The target was a bacterial type II toxin-antitoxin system toxin of the PemK/MazF family: MYNQREIVLVPFPYSDLTSVKRRPVVILSNNRFNENRKDLVVAAITSKEFTDEYSVIITNNELEYGILPEPSVIKISKLFTIHKSKVVKKFSILNHSSFEEVTKKLRLLFENG

The starting design was a 90-residue minibinder: MSLEEQIEEILEELEEEAKNEENPEWDIAYTATEIYELFRENGKSIEEYKEFAESVREKYSGFSPELLDEFISAMEKVAKKYGIKEEELQ

A model of the two together, with the target as the first chain:
């Protein structure tokens, strides 16, 4: 079972086919959506130096458990779907206050304007 | 299986993952937390976890020095986070 706000590691193959990069993503889709479907709606997490107005900065304080390897950002504009079978590890879960900021940025992204 | 044997299996898995990944830093951070949770499940203190972190380079000297550096750094971050958390609960 995958829950909203969970941070998971997913594979991202490189073009050389000899190595695989695992990328962190945060689950955006709510639990009702997640329960009976094959796919999750997620946003990419990258290093902090790639911030813009549609990013949410996260540090270790924003995780309910565990630590980040470096200060990071959730890139709201980098949303996509991924099949549940691609999830490698359940890395952590984002606290509620940070996820509220994520939802605010999602609304901003999709507003008319 | 003993705590020491469980830790060794976890670290052997991490070393294999690191050989097969270009950028294993997320797996290293995950593993540092996993070992902390294992210490806590076995009644070990945050101080015992810190002592383990100090012993890692010598105890696992057969592993990649770069991997050990990153792993030790991750354990220090875990110790910092959970040391503060435990103080707040007191």
């Amino acid at each position: 079972m995958y829950n909203q706000r969970e941070i998971v590691l997913v594979p991202f193959p490189y073009s050389d086919l000899t190595s695989v990069k695992r990328r962190p993503v945060v689950i955006l889709s709510n639990n009702r959506f997640n329960e009976n479907r094959k796919d999750l709606v997620v946003a990419a997490i990258t290093s902090k130096e790639f911030t813009d107005e549609y990013s949410v900065i996260i540090t270790n304080n924003e995780l309910e458990y565990g630590i980040l390897p470096e200060p990071s950002v959730i890139k709201i504009s980098k949303l996509f779907t991924i099949h549940k079978s691609k999830v490698v590890k359940k890395f952590s879960i984002l606290n509620h206050s940070s996820f509220e900021e994520v939802t605010k940025k999602l609304r901003l992204l999709f507003e008319n304007g | 299986m003993s705590l020491e044997e469980q830790i060794e299996e976890i670290l052997e898995e991490l070393e294999e993952e690191a050989k097969n990944e270009e950028n294993p830093e997320w797996d290293i951070a995950y593993t540092a937390t996993e070992i902390y949770e294992l210490f806590r499940e076995n009644g070990k203190s945050i101080e015992e976890y810190k002592e383990f972190a100090e012993s890692v380079r010598e105890k696992y000297s057969g592993f990649s020095p770069e991997l050990l550096d990153e792993f030790i750094s991750a354990m220090e971050k875990v110790a910092k986070k959970y040391g503060i958390k435990e103080e707040e609960l007191q």

The site combined a nonpolar patch (target L9, P24, I45, L68, P69 and F91), the basic target residues K21, R22 and K89, and a target loop running from L63 to E70. The binder laid helix 2 over the patch and helix 4 along that loop, while helix 1 and the loop after it approached the basic residues.

Every structure here was predicted, and every effect on binding was a computational judgment rather than a measurement. Each step made substitutions in the best binder so far, called the template. Residues belong to the binder unless marked as the target's.

## Step 1: K77Y/K81L

In helix 4, both lysines lay against target I67. K77 hydrogen-bonded to the backbone of target P69, and K81 to that of target N60, L63 and G66. K77Y/K81L seemed to leave predicted affinity far lower, and the template was kept. The variant could not be placed reliably on the target, perhaps because leucine's side chain cannot donate the hydrogen bonds that lysine did, although tyrosine may also have fitted badly.

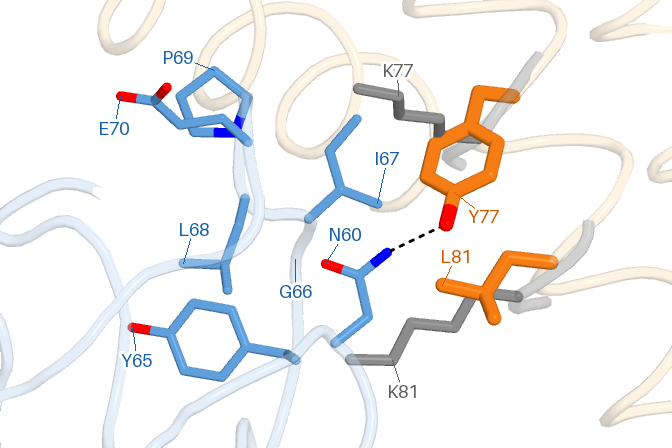
K77Y/K81L near target N60 and Y65 to E70, with old side chains gray, new ones orange and target residues blue. Only one of the repeated predictions is pictured each time, with dashes for its possible hydrogen bonds; the text follows the consensus of the predictions, so the two can differ.

## Step 2: N23D/E25K/E76K

Loop residue N23 touched target K21, E25 in helix 2 rested on target P69 close to the like-charged E70, and E76 in helix 4 had no steady partner. The model suggested that N23D/E25K/E76K enhanced recognition of the target, and it became the template. K25 packed against target P69 and E70, forming a salt bridge with the latter, while D23 and K76 made no lasting contact. Turning repulsion into attraction was the likeliest explanation, though E25K was not tested alone.

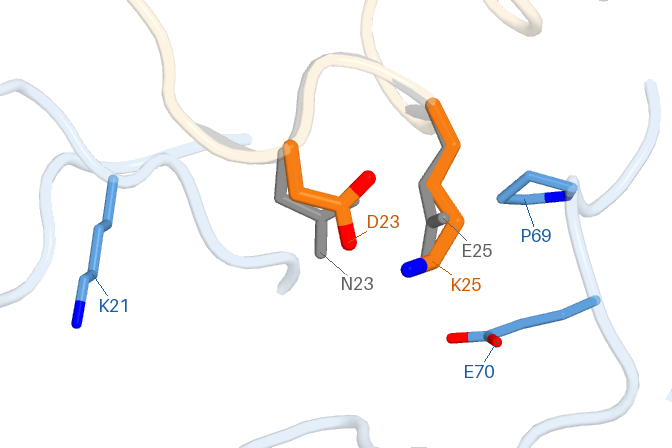
E25K and N23D with target K21, P69 and E70.

## Step 3: E22D/Y30D

In the new template, loop residue E22 formed a salt bridge with target K21 and a backbone hydrogen bond with target V20. Y30 in helix 2 lay on target K89 and F91. With E22D/Y30D, computed affinity decreased, so the template stood. D22 lost the salt bridge, while D30 gained one with target K89. That new pairing apparently could not repay the loss of the aromatic ring, the old bridge or both.

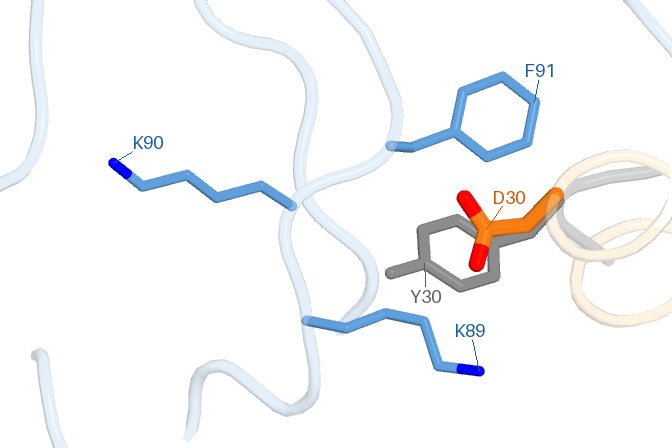
Y30D with target K89, K90 and F91.

## Step 4: N20E/E22D/K25R

N20 in helix 1 bonded backbone to backbone with target V20, while E22 and K25 paired with target K21 and E70, respectively. With N20E/E22D/K25R, the binder was predicted to rank alongside the template, which was retained. E20 kept the backbone bond and R25 the salt bridge, but D22 only grazed the target. This tolerance of E22D hinted that Y30D had caused the loss in step 3.

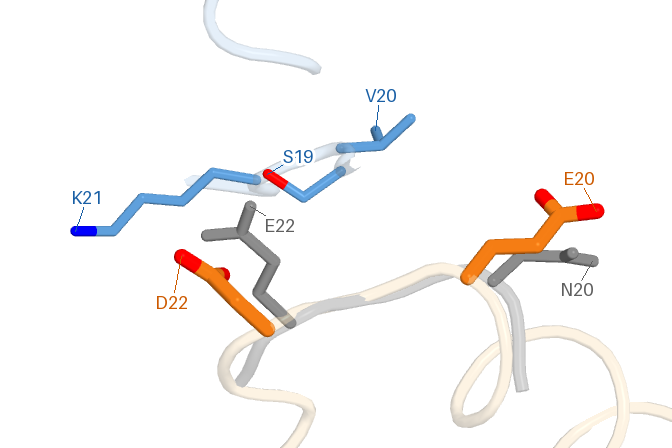
E22D and N20E with target S19, V20 and K21.

## Step 5: E17R/E22L/K81R

E17 in helix 1 formed salt bridges with target R22 and K89, E22 paired with target K21, and K81 bonded to the target's backbone. According to the prediction, E17R/E22L/K81R bound worse than the template and was dropped. R81 preserved the hydrogen bonds, but L22 gave up its salt bridge and R17 faced positive charges with its own, a plausible source of repulsion.

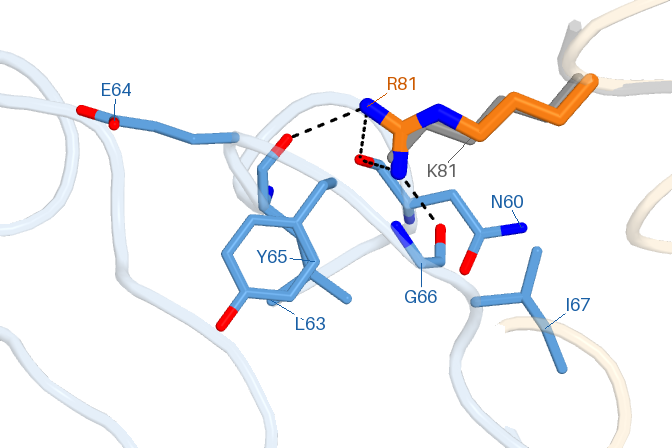
K81R with target N60 and L63 to I67.

## Step 6: W26T/Y30L

W26 in helix 2 spanned the nonpolar patch, and Y30 covered target K89 and F91. The model indicated that W26T/Y30L would severely compromise binding, and it was discarded. No dependable bound arrangement emerged. Small, polar threonine probably could not replace tryptophan's broad ring, though both aromatic residues had gone at once.

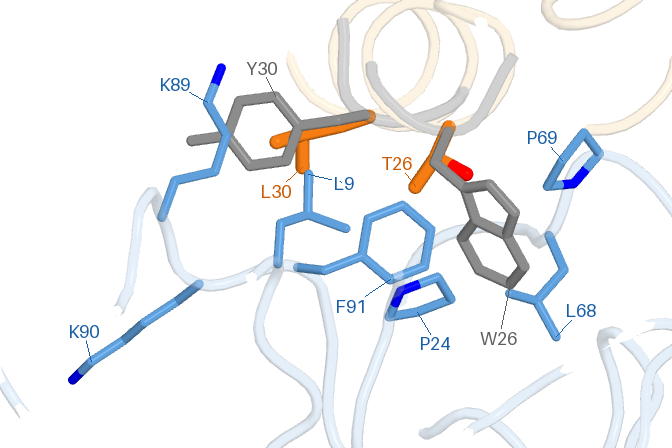
W26T/Y30L with target L9, P24, P69, K89 and F91.

## Step 7: E22V/A29L/T33S

E22 contacted target V20 and K21. Along helix 2, A29 sat against target P69 and F91, and T33 against target G66. E22V/A29L/T33S appeared to leave modelled affinity far lower and was not kept. The complex was too uncertain to reveal contacts, but leucine may have crowded a space suited to alanine.

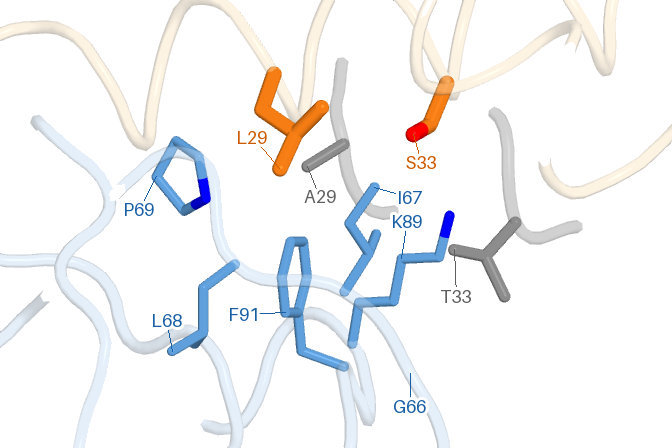
A29L and T33S with target G66, I67, P69 and F91.

## Step 8: E22R/T33P

E22 paired with target K21, and T33 touched target G66. The model suggested that E22R/T33P greatly hindered recognition, so the template remained. R22 of the binder lay on target Y14, having lost target V20 and K21, while P33 still met target G66. The charge reversal could have been responsible, as could proline's tendency to disrupt a helix.

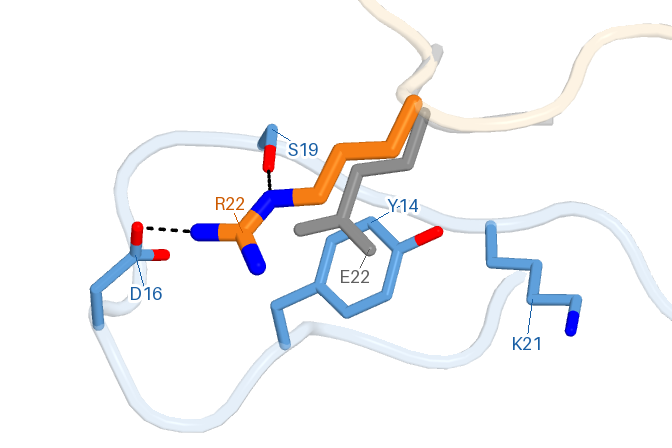
E22R with target Y14, D16, S19 and K21.

## Step 9: N20W/K25Y

N20 shared a backbone bond with target V20, and K25 engaged target P69 and E70. Predicted affinity fell steeply with N20W/K25Y, which was set aside. W20 merely brushed target V20, and Y25 kept target P69 but lost E70. The aromatic rings seemingly offered nothing to replace the polar interactions.

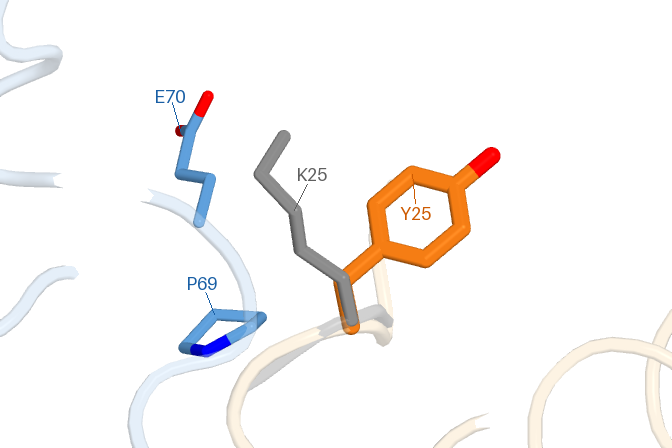
K25Y with target P69 and E70.

## Step 10: E17V/W26V/E37Y

E17 paired with target R22 and K89, W26 covered the nonpolar patch, and E37 in helix 2 skimmed target Y65. With E17V/W26V/E37Y, the binder was expected to rank far below the template and went no further. The model found no convincing placement, plausibly because valine supplied neither the charge at position 17 nor the bulk at 26.

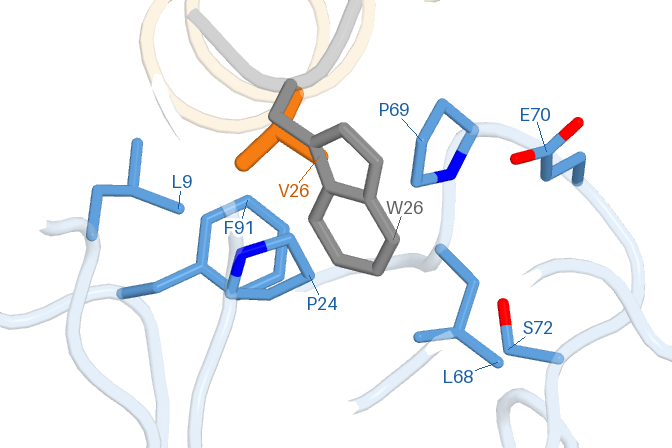
W26V, with the variant laid onto the template's pose, near target L9, P24, L68, P69 and F91.

## Step 11: E21Q/W26M

Loop residue E21 lay against target R22 and hydrogen-bonded to its backbone, while W26 occupied the patch. According to the prediction, E21Q/W26M bound far worse, leaving the template in place. Q21 lost the hydrogen bond, M26 did not reach target I45 or L68, and K25 lost its salt bridge with target E70. Nonpolar character alone was probably insufficient at position 26.

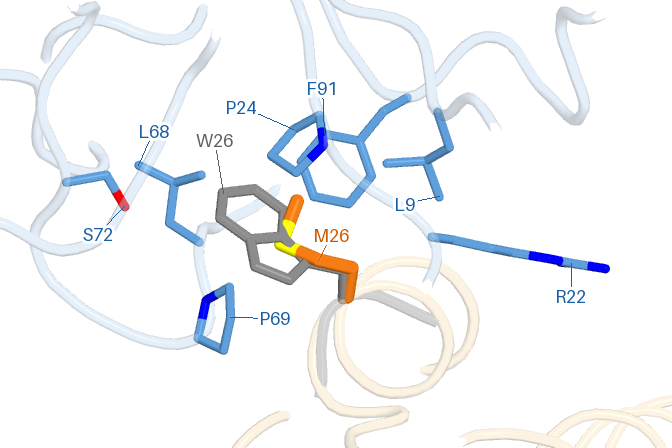
W26M with target L9, P24, L68, P69 and F91.

## Step 12: Y30M/T33W

Y30 rested on target K89 and F91, and T33 on target G66. Y30M/T33W was predicted to compromise binding severely and was rejected. M30 kept the same partners and W33 added target Y65, so the contacts did not explain the loss. Tryptophan may have been too bulky so near the target loop.

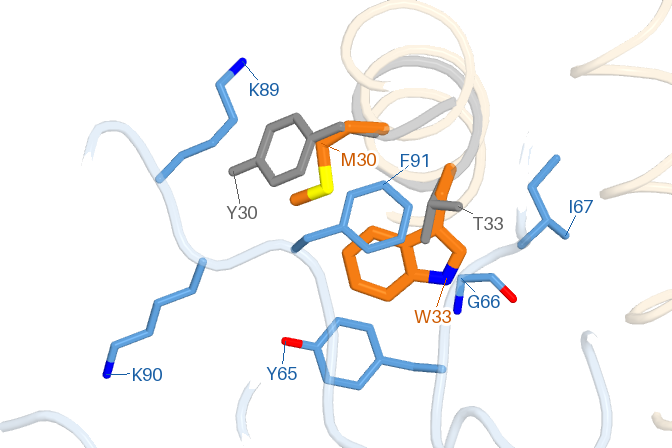
Y30M/T33W with target Y65, G66, K89 and F91.

## Step 13: E21L/E37R

E21 touched target R22 and bonded to its backbone, while E37 scarcely reached target Y65. E21L/E37R seemed to leave predicted affinity higher, and both substitutions entered the template. L21 lost the hydrogen bond but packed against target V20 as well as R22, and R37 stayed peripheral. Added nonpolar packing was a reasonable explanation, though the charge change at 37 could have contributed.

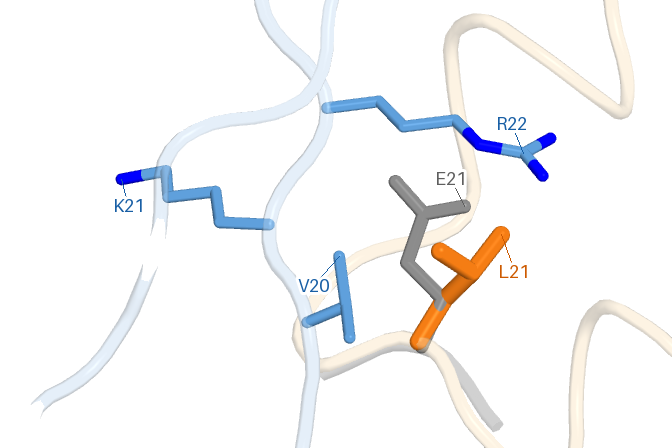
E21L with target V20, K21 and R22.

## Step 14: N20I/F52Y

N20 made its backbone bond with target V20, and F52 in helix 3 had no stable target contact. The model suggested that N20I/F52Y did not appreciably affect recognition, and the template was unchanged. I20 only grazed target V20, and Y52 gained no partner, so that backbone bond appeared dispensable.

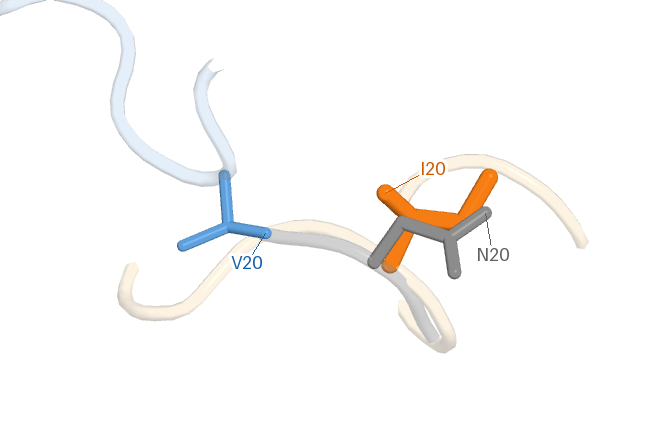
N20I with target V20.

## Step 15: W26V/Y30D

W26 lay across the patch, and Y30 now touched target K89, K90 and F91. Computed affinity dropped sharply with W26V/Y30D, which was abandoned. No trustworthy complex was obtained. Each substitution had appeared in an earlier losing variant, and together they probably stripped helix 2 of much of its packing surface.

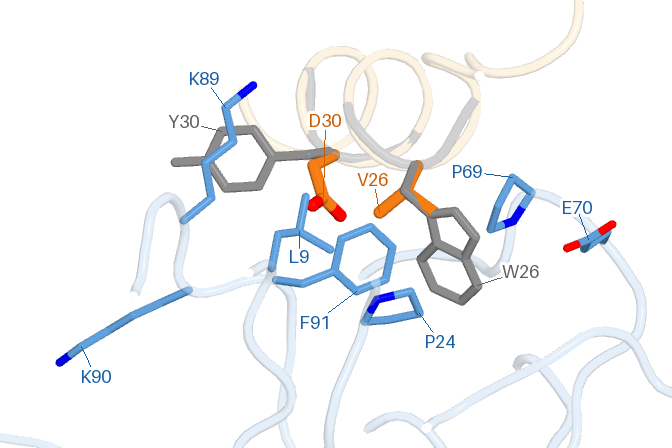
W26V/Y30D, laid onto the template's pose, with target L9, P24, P69, K89 and F91.

## Step 16: E17D/W26V/D27Y

E17 and the helix 2 residue D27 each formed salt bridges with target R22 and K89, beside W26 on the patch. With E17D/W26V/D27Y, the binder was predicted to rank far below the template, which stayed. D17 reached only target R22, Y27 touched target K89 without a salt bridge, and V26 missed target L9, I45 and L68. Neighbouring residues also lost hold of target V20. Poorer packing and charge pairing probably both mattered.

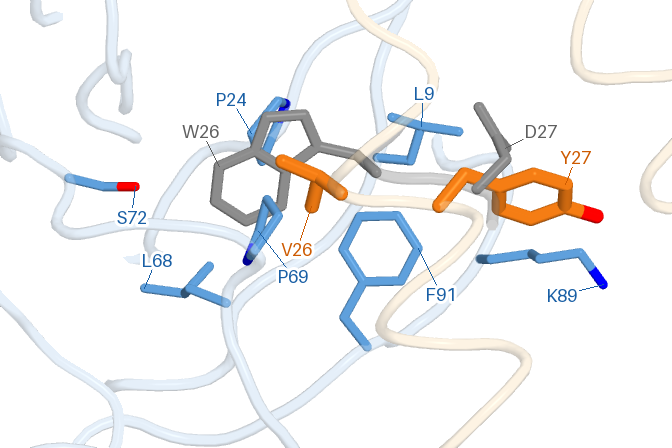
W26V and D27Y with target L9, P24, L68, P69, K89 and F91.

## Step 17: D27E/Y30L/E88A

D27 paired with target R22 and K89, Y30 lay along target K89 to F91, and E88 in helix 4 had no steady partner. According to the prediction, D27E/Y30L/E88A bound much as the template did, and it was not adopted. E27 kept the bridge to target R22 and touched target L9, while L30 still covered target K89 and F91. Leucine's adequacy here pointed to W26T as the main problem in step 6.

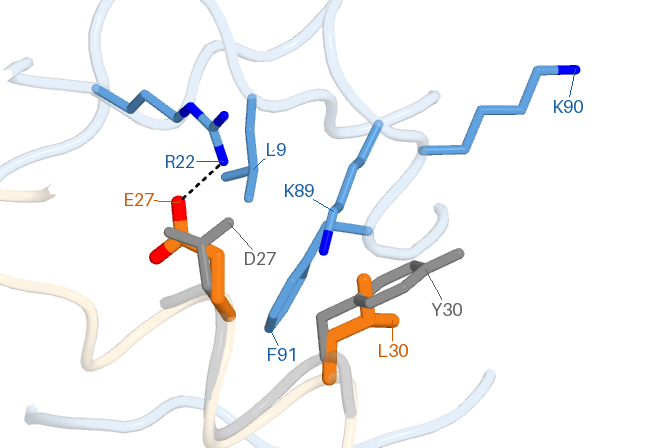
Y30L and D27E with target L9, R22, K89, K90 and F91.

## Step 18: N20I/K77V

N20 bonded to the backbone of target V20, while K77 lay on target I67 and bonded to the backbone of target P69. N20I/K77V was expected to leave binding essentially untouched, and the template was retained. I20 kept its backbone bond this time, and V77 kept the packing without the hydrogen bond. The loss in step 1 therefore more likely came from K81L or from tyrosine's bulk than from removing K77.

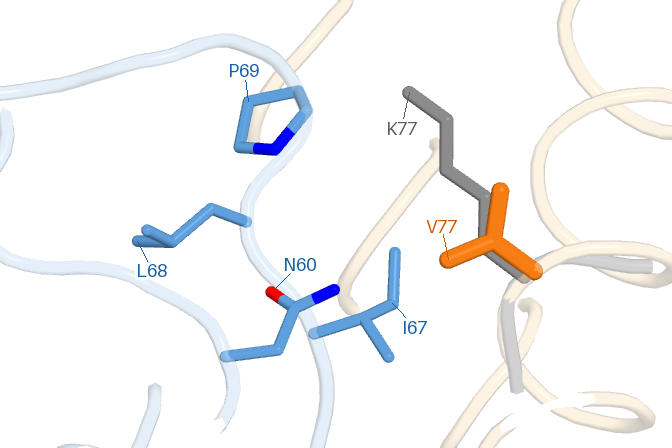
K77V with target N60, I67, L68 and P69.

## The resulting design

The best design was the template from step 13, carrying E21L/N23D/E25K/E37R/E76K. It was predicted to bind far better than the start, with a confidently modelled interface.

Its sequence was: MSLEEQIEEILEELEEEAKNLEDPKWDIAYTATEIYRLFRENGKSIEEYKEFAESVREKYSGFSPELLDEFISAMKKVAKKYGIKEEELQ

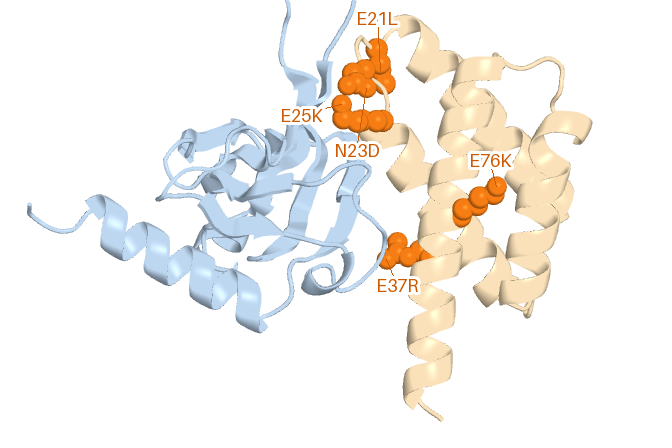
The final complex, with the target pale blue, the binder pale orange and side chains that differ from the start as orange spheres.

## What the target wanted

The predictions favored tryptophan at binder position 26, spread over the nonpolar patch. Every variant with threonine, valine or methionine there fared far worse, although each carried other changes too. Nearby, they favored tyrosine or leucine at 30, with small alanine at 29 and threonine at 33. Variants containing aspartate at 30, leucine at 29, or proline or tryptophan at 33 all lost ground.

Around this core, the predictions favored complementary charges: acidic residues at 17 and 27 facing target R22 and K89, and lysine or arginine at 25 facing target E70. The best design also placed leucine at 21 against target V20 and R22, and glutamate at 22 beside target Y14 and V20. It held the target's backbone around G66 through hydrogen bonds from K81 and Y82, with V78 against target I67. Positions 20 and 77 were more forgiving, accepting isoleucine and valine, respectively.

Overall, the predictions favored designs that avoided shrinking the central tryptophan, crowding or bending helix 2, removing the hydrogen-bond donor at 81, or setting like charges face to face.